User: The target is the CRISPR system Cms protein Csm2 from Peptoniphilus indolicus.

Target sequence: MISKLGYVDEAEKIIKNLSERKLLNTNQIRKILSKVSVIYEKAKRKTGNLTEQEKMDLQVLRAHLIYDSGRDEGVRRFVSEAKLVENIKEIGDSREKLLIFCGYMEALVAYHKYYLANKSN

Starting nanobody, numbered sequentially: QVQLQESGGGLVQAGGSLRLSCAASGTIDDLDAMGWYRQAPGKQREWVAGIGRLGLTLYADFVKGRFTISRDNAKNTVFLQMNSLKPEDTAVYYCNRIDLPSKKALGPWGKGTQVTVSS

A model of the two together, with the target as the first chain:
């Protein structure tokens, strides 16, 4: 459900809402971004449908997000509000959707860092 | 500390194309996001486009699909492909590190590269 043309605005809205309660700390965000960065760097170098390894890497990411959500309310809220599990499942075999998901994650992180540094009013 | 050098500017007729390059010295991992800016004579410097490390791209409204920002992380280089150039695009173009949400430049300005579009 990530809009190719609107995902940046969607990410801003999600993080603004989260900032009104409690944001993830810097270390939590870095951990998530680091995992996505590895997936992105491999995926951007290829064309065609996702390889079996790329699909497996996504399922590992999904599992990590679910696990961390069970242990930390902040992570649970972030994962739920951004619909990360649902969005990963929707990627399926599509390299285009994977790359859009990576950009969506980057937008979420960018706005999160912005609000964390400035503390919304 | 990262040093940035712009290149690829020049004189081109309206409707023409140019590809600008921004070469970075230093580690690219410290450059999560990069942006292009421009300054026409007598005007304030304005943001043109931005690109994140994971493929997030943003463009100013006046670009209207004419420009494309890209990056090659292995070569520490960011590009701005400018198509369908108009005389209004005449300016010195600069690259810099950027805070994507605010579009603010985060580092010092380089010399820039002159783009001149003749009618």
């Amino acid at each position: 459900m990530i809009s190719k043309l609107g995902y940046v605005d969607e990410a801003e809205k999600i993080i603004k809402n989260l900032s009104e309660r409690k944001l993830l700390n810097t270390n939590q965000i870095r951990k998530i971004l680091s995992k996505v960065s590895v997936i992105y760097e491999k995926a951007k170098r290829k064309t065609g449908n996702l390889t079996e390894q790329e699909k497996m890497d996504l399922q590992v990411l999904r599992a990590h997000l679910i696990y961390d959500s069970g242990r930390d309310e902040g992570v649970r809220r972030f994962v739920s509000e951004a619909k990360l599990v649902e969005n990963i499942k929707e990627i399926g075999d599509s390299r285009e959707k994977l790359l859009i998901f990576c950009g969506y994650m980057e937008a979420l992180v960018a706005y999160h860092k912005y609000y964390l540094a400035n503390k919304s009013n | 500390q990262v040093q940035l050098q712009e290149s690829g500017g020049g004189l081109v007729q309206a409707g023409g194309s140019l590809r600008l390059s921004c070469a970075a010295s230093g580690t690219i991992d410290d450059l999560d996001a990069m942006g292009w800016y421009r300054q026409a004579p007598g005007k304030q410097r304005e943001w043109v486009a931005g690109i994140g490390r994971l493929g997030l791209t943003l463009y100013a409204d006046f670009v209207k699909g004419r420009f494309t920002i890209s990056r090659d992380n292995a070569k520490n280089t960011v590009f701005l492909q400018m198509n369908s150039l108009k005389p209004e695009d005449t300016a010195v173009y600069y690259c810099n590190r950027i805070d994507l949400p605010s579009k603010k430049a985060l580092g010092p300005w380089g010399k820039g590269t002159q783009v001149t579009v003749s009618s």

Reply: All structures and binding changes here are computed predictions, not lab measurements.

User: The binder's Asp32, in CDR1, grazes the target's Lys113. Hypothetically, would D32W make binding worse or better?

Reply: Better, by prediction, so this becomes the working design. Trp32 rests against the target's Leu33 and hydrogen-bonds to its Glu106, probably because the large ring offers both a nonpolar face and an NH donor.

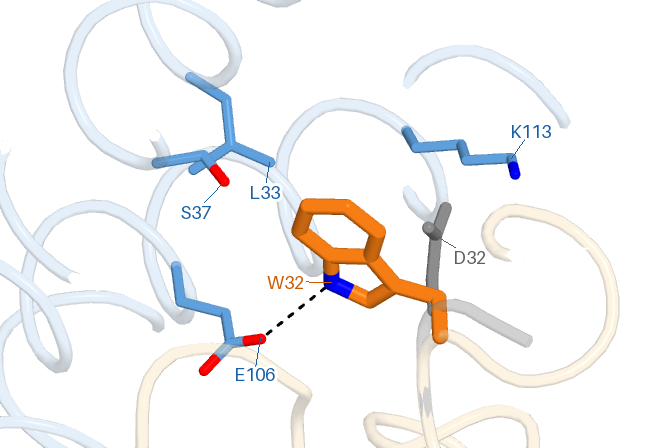
D32W (old side chain gray, new orange) near the target's Leu33, Glu106 and Lys113 (blue). Only one of the repeated predictions is pictured each time, with dashes for its possible hydrogen bonds; a bond that most other predictions lack is treated as absent in the text.

User: Leu54, in CDR2, nestles among the target's Leu33, Val36, Ser37 and Tyr40, and against Glu106. Does L54I reduce affinity?

Reply: No, predicted affinity is about the same, so Leu54 stays. Isoleucine misses Val36, and the binder's Arg53 loses a salt bridge to the target's Glu41, but a similar hydrophobic side chain apparently suffices.

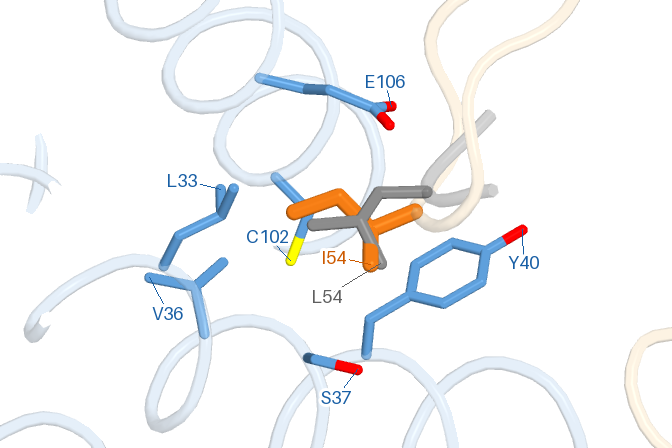
L54I among the target's Leu33, Val36, Ser37 and Tyr40.

User: Trp32 and Leu54 both touch the target's Leu33 and Glu106. Is W32N+L54K an upgrade?

Reply: No, a large predicted downgrade, with no reliable binding pose. Losing the ring or putting a charge into a largely nonpolar pocket could each be responsible.

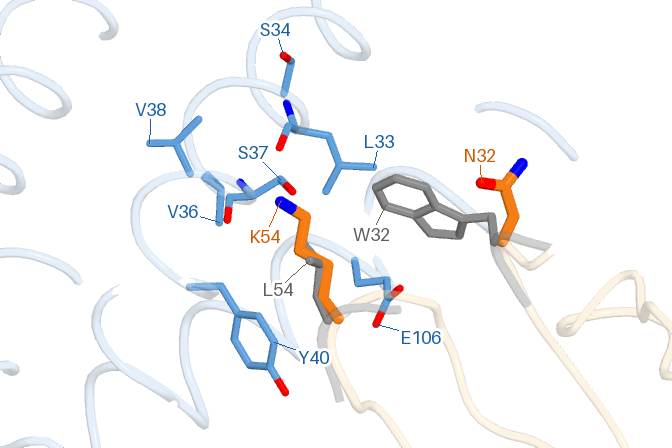
W32N+L54K overlaid on the earlier pose, near the target's Leu33, Tyr40 and Glu106.

User: Gly55's backbone hydrogen-bonds to the target's Glu106, while Ser102, in CDR3, brushes its Tyr114. Would G55Q+S102N bind worse or better?

Reply: Worse, in the model. Gln55 adds hydrogen bonds to the target's Tyr7 and Tyr40, and Asn102 leans on Tyr114, but the binder's Leu58 leaves the target's Val8. CDR2 may shift unfavorably, though neither replacement is isolated.

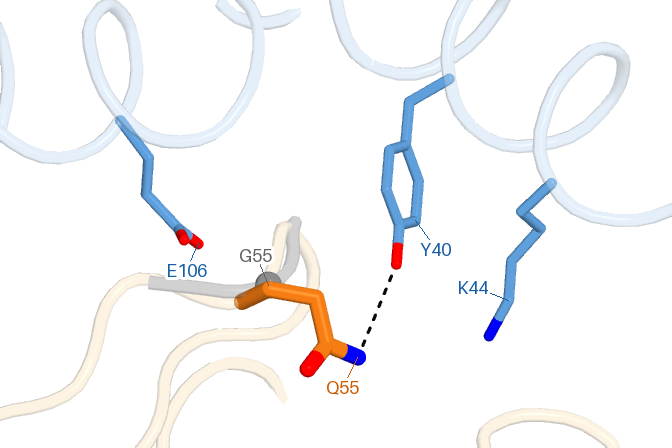
G55Q beside the target's Tyr40 and Glu106.

User: Does L54V, shortening the leucine amid the target's Leu33, Val36, Ser37 and Tyr40, reduce affinity?

Reply: No, it raises predicted affinity and joins the working design. Val54 keeps leucine's contacts and adds the target's Cys102, although the binder's Arg53 loses its salt bridge. The compact side chain may seat more snugly.

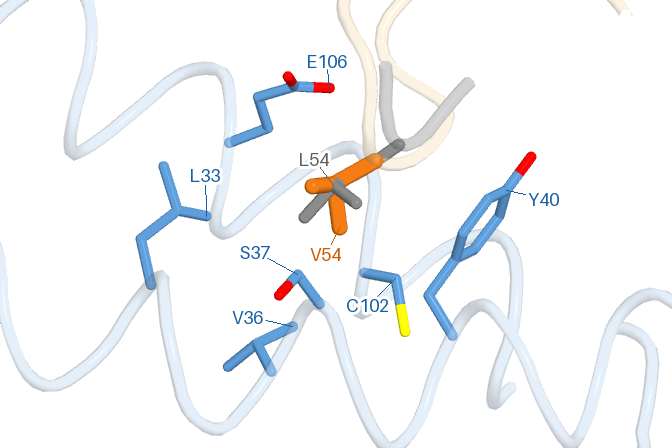
L54V among the target's Leu33, Val36, Tyr40 and Cys102.

User: Arg53's backbone bonds to the target's Glu106, and Ser102 skims its Tyr114. Is R53K+S102V an upgrade?

Reply: No, a predicted downgrade. Lys53 keeps the backbone bond and Val102 presses on Tyr114, but the binder's Trp32 loses its hydrogen bond to Glu106. That loss may matter, but either replacement could cause it.

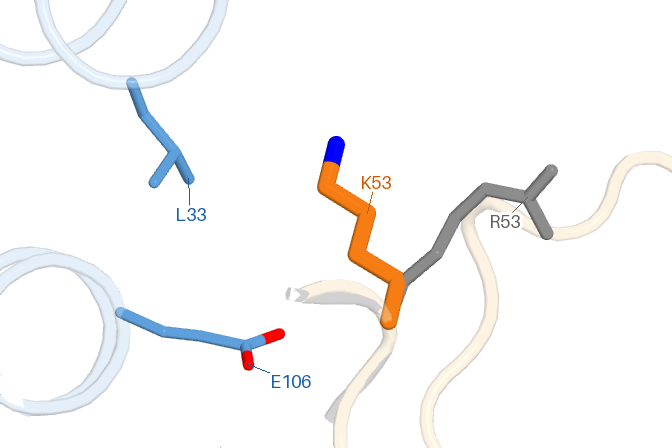
R53K near the target's Leu33 and Glu106.

User: Leu56, in CDR2, lies against the target's Tyr7, Glu106 and Ala107. Would L56Y make binding worse or better?

Reply: Much worse, by prediction. Tyr56 trades Tyr7 for the target's Val8 and Ala110, while the binder's Val54 pulls away from Leu33 and Val36. The bulky ring seems to displace the loop.

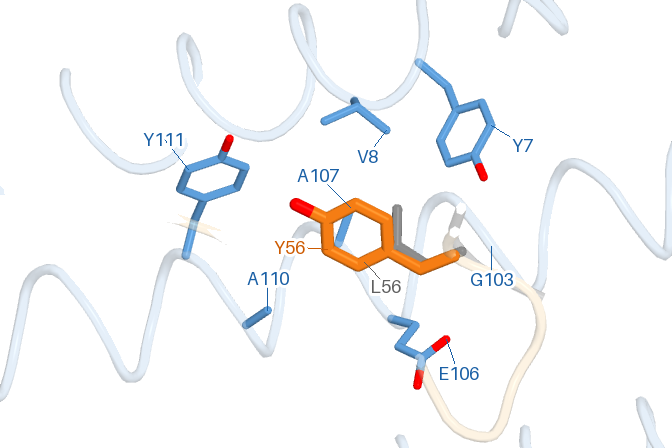
L56Y near the target's Tyr7, Val8, Ala107 and Ala110.

User: Does S102K alone, replacing the serine that grazes the target's Tyr114, reduce affinity?

Reply: No, it leaves computed affinity about as is, and Ser102 stays. Lysine lies along Tyr114, but this extra contact apparently adds little.

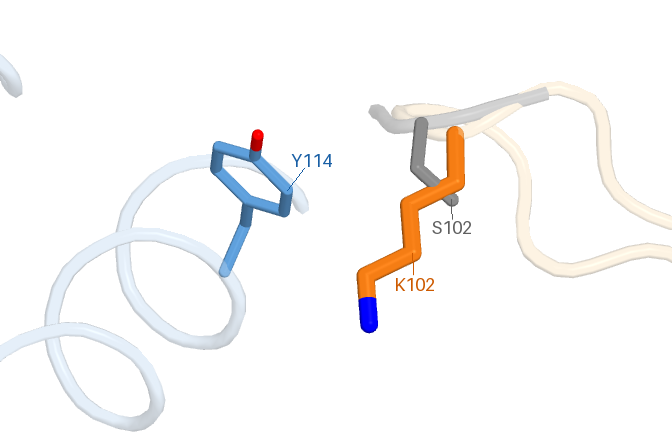
S102K beside the target's Tyr114.

User: Is L56I an upgrade on the leucine touching the target's Tyr7, Glu106 and Ala107?

Reply: No, a steep predicted downgrade. Ile56 retains Glu106 and Ala107 but swaps Tyr7 for Val8, as tyrosine does. Since isoleucine matches leucine in size, shape probably matters here.

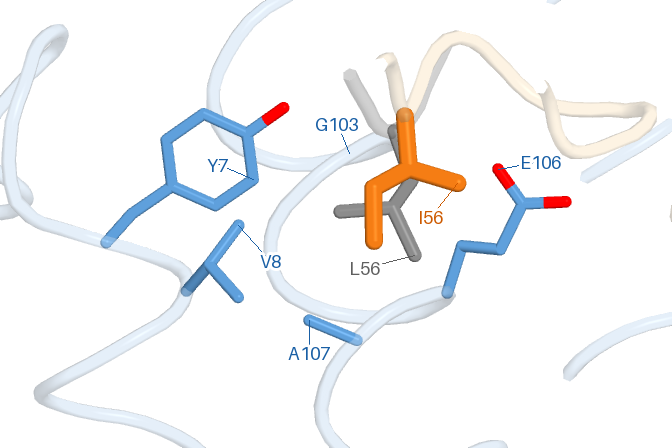
L56I near the target's Tyr7, Val8 and Ala107.

User: Would L56R, at that same spot by the target's Tyr7 and Ala107, bind worse or better?

Reply: Far worse, with no convincing pose predicted. Despite the nearby acidic Glu106, a long, charged side chain likely fits poorly where leucine sits.

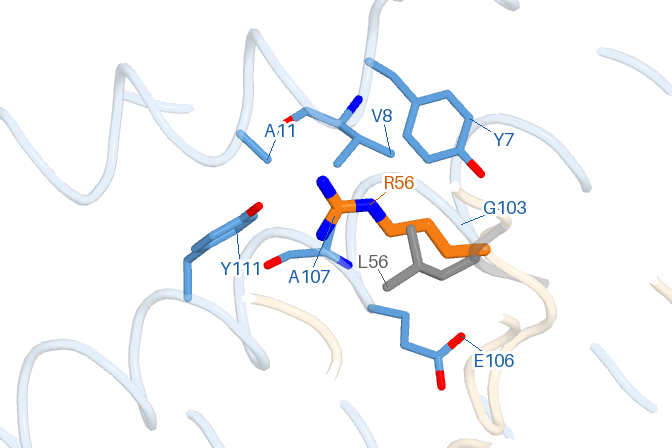
L56R overlaid on the earlier pose, near the target's Tyr7, Glu106 and Ala107.

User: Trp32 touches the target's Leu33 and Glu106, and Pro101, in CDR3, its Ala110, Tyr111 and Tyr114. Does W32D+P101A reduce affinity?

Reply: Yes, predicted affinity falls sharply. Asp32 only brushes Glu106, and Ala101 keeps both tyrosines but loses Ala110. Reduced packing at both sites and the loss of proline's rigidity could all contribute.

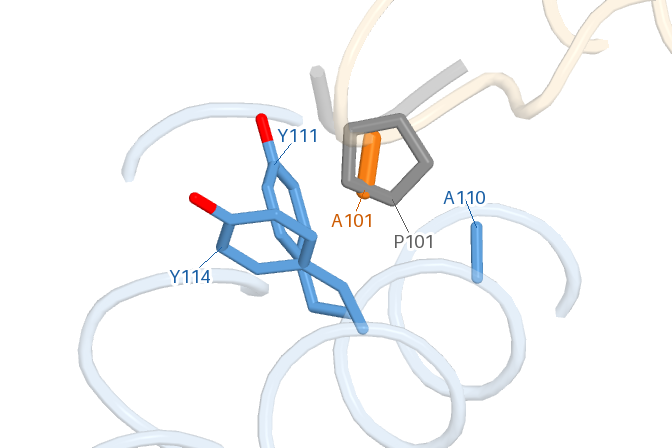
P101A against the target's Ala110, Tyr111 and Tyr114.

User: Gly55 bonds to the target's Glu106, and Asp99, in CDR3, just reaches its Tyr114. Is G55S+D99E an upgrade?

Reply: No, a major downgrade in the model. Ser55 gains the target's Tyr40, while Glu99 makes no lasting contact. The binder's Trp32 loses its Glu106 bond, Val54 leaves Val36, and Leu56 leaves Tyr7. A side chain at 55 may disturb CDR2, but Glu99 could share the blame.

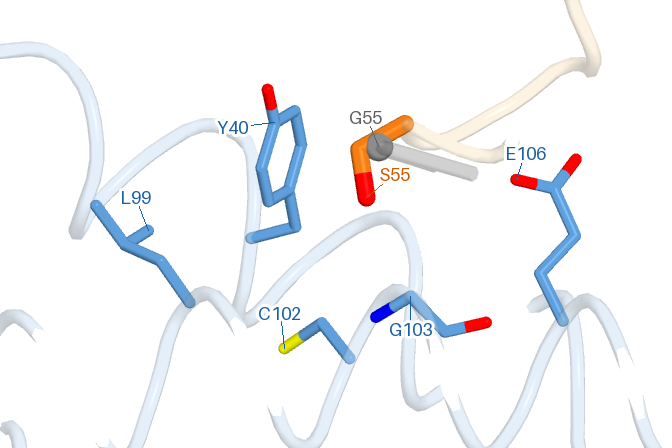
G55S near the target's Tyr40 and Glu106.

User: Would L56H, replacing the leucine on the target's Tyr7, Glu106 and Ala107, bind worse or better?

Reply: Much worse, by prediction, and no dependable pose emerges. A flat, polar ring presumably cannot reproduce leucine's fit.

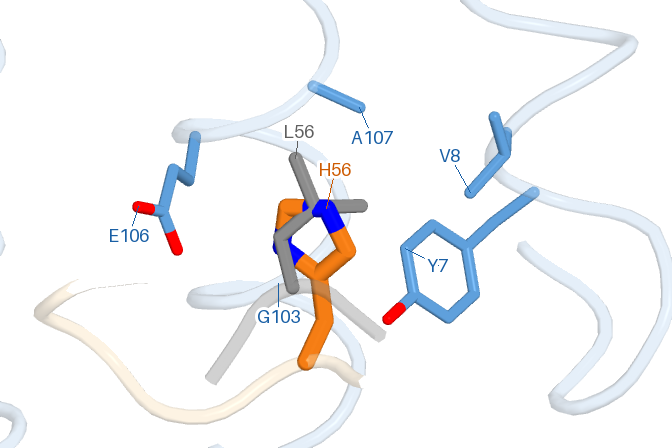
L56H near the target's Tyr7, Glu106 and Ala107.

User: Trp32 contacts the target's Leu33 and Glu106, while the binder's neighboring Ala33 has no consistent contact. Does W32D+A33G reduce affinity?

Reply: No, it raises predicted affinity, and both replacements enter the working design. Asp32 forms a salt bridge with the target's Lys113. The binder's Asp29 pairs with Arg30, and its Leu31 settles against Arg30 and Lys113, although Val54 loses Cys102. Gly33 makes no steady contact, but may let CDR1 rearrange toward these basic residues, since Asp32 lacks that bridge in the designs with Ala33. The glycine is never tested separately.

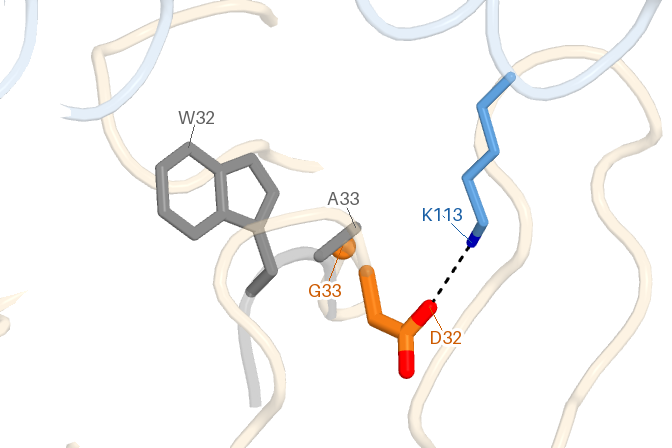
W32D+A33G near the target's Lys113, with the old binder overlaid on the new pose.

User: In CDR2, Gly52 grazes the target's Glu106 and Leu58 rests on its Val8. Is G52R+L58Y an upgrade?

Reply: No, a large predicted downgrade, without a credible pose. Both replacements add bulk, and either might crowd the interface.

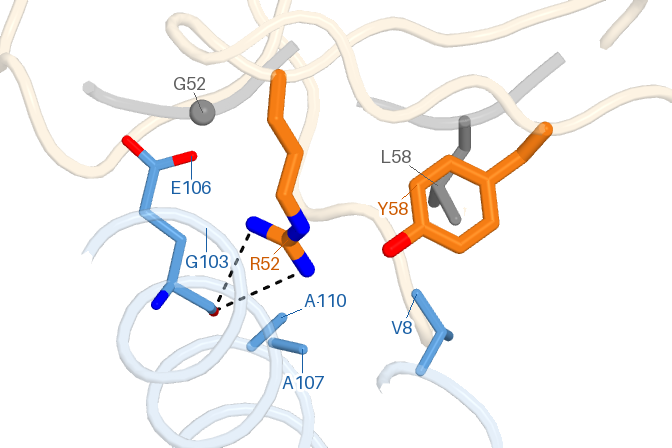
G52R+L58Y near the target's Val8, Glu106 and Ala110.

User: Would G52Q alone, at that glycine beside the target's Glu106, bind worse or better?

Reply: Far worse, and again the model finds no reliable pose. This position may lack room for a long side chain, or need glycine's backbone freedom.

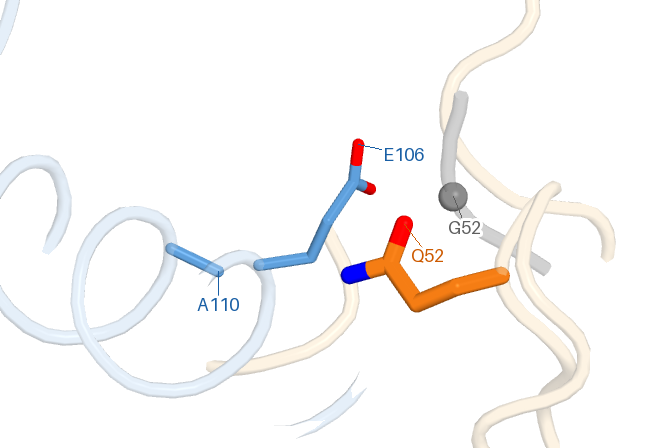
G52Q near the target's Glu106 and Ala110.

User: Leu31 lies against the target's Arg30 and Lys113, and Pro101 against its Ala110, Tyr111 and Tyr114. Does L31E+P101N reduce affinity?

Reply: Yes, greatly, by prediction, leaving no trustworthy pose. Glutamate might seem suited to basic neighbors, but both replacements remove nonpolar packing, and their effects cannot be separated.

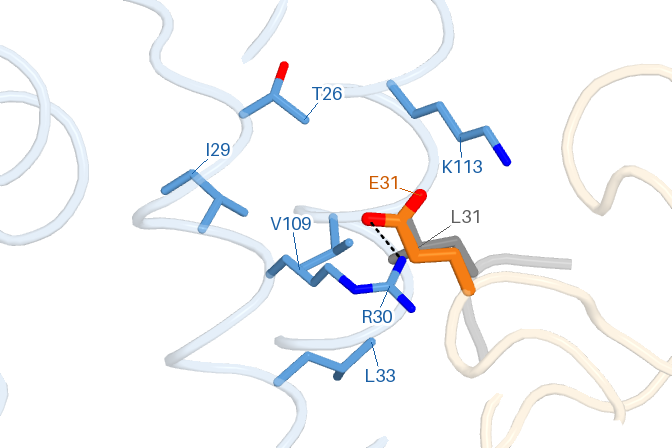
L31E near the target's Arg30 and Lys113.

User: Which design is best overall, and what does this target want?

Reply: The best carries A33G+L54V, with Asp32 restored. It is predicted to bind far better than the start, through a confidently modelled interface.

Its sequence: QVQLQESGGGLVQAGGSLRLSCAASGTIDDLDGMGWYRQAPGKQREWVAGIGRVGLTLYADFVKGRFTISRDNAKNTVFLQMNSLKPEDTAVYYCNRIDLPSKKALGPWGKGTQVTVSS

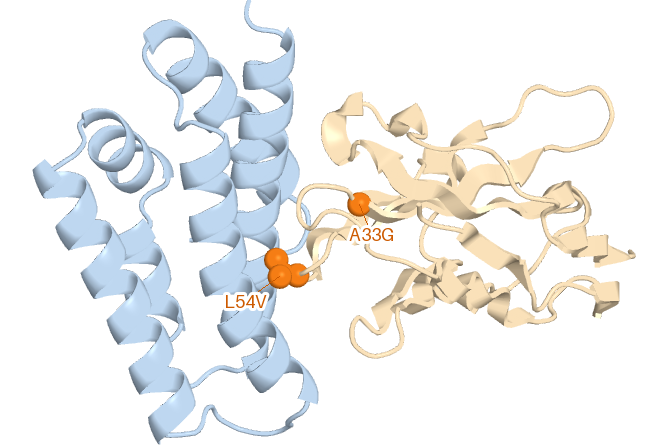
The final complex, with the target pale blue, the binder pale orange and side chains differing from the start as orange spheres.

The predictions favor a binder whose CDR2 backbone, from Arg53 to Leu56, hydrogen-bonds to the target's Glu106 on a helical surface. Position 54 does best with compact, hydrophobic valine among the target's Leu33, Val36, Ser37 and Tyr40. Position 56 prefers leucine, against Tyr7 and Ala107, over every alternative tried, even isoleucine. Glycine is favored at 52 and, less certainly, at 55.

In CDR1, the favored arrangement has Asp29 and Asp32 pairing with the target's Arg30 and Lys113, nonpolar Leu31 touching both, and glycine at 33. With alanine at 33, tryptophan at 32 does better than aspartate. The binder's Pro101 covers the target's Ala110, Tyr111 and Tyr114, its Leu58 covers Val8, and its framework Asn73 hydrogen-bonds to Glu41.

The predictions discourage added bulk at 52 and 56 and, on evidence from paired replacements only, polar or charged residues at 31, 54 and 101. Extra contacts at 55 or 102 bring no predicted gain in the variants tried.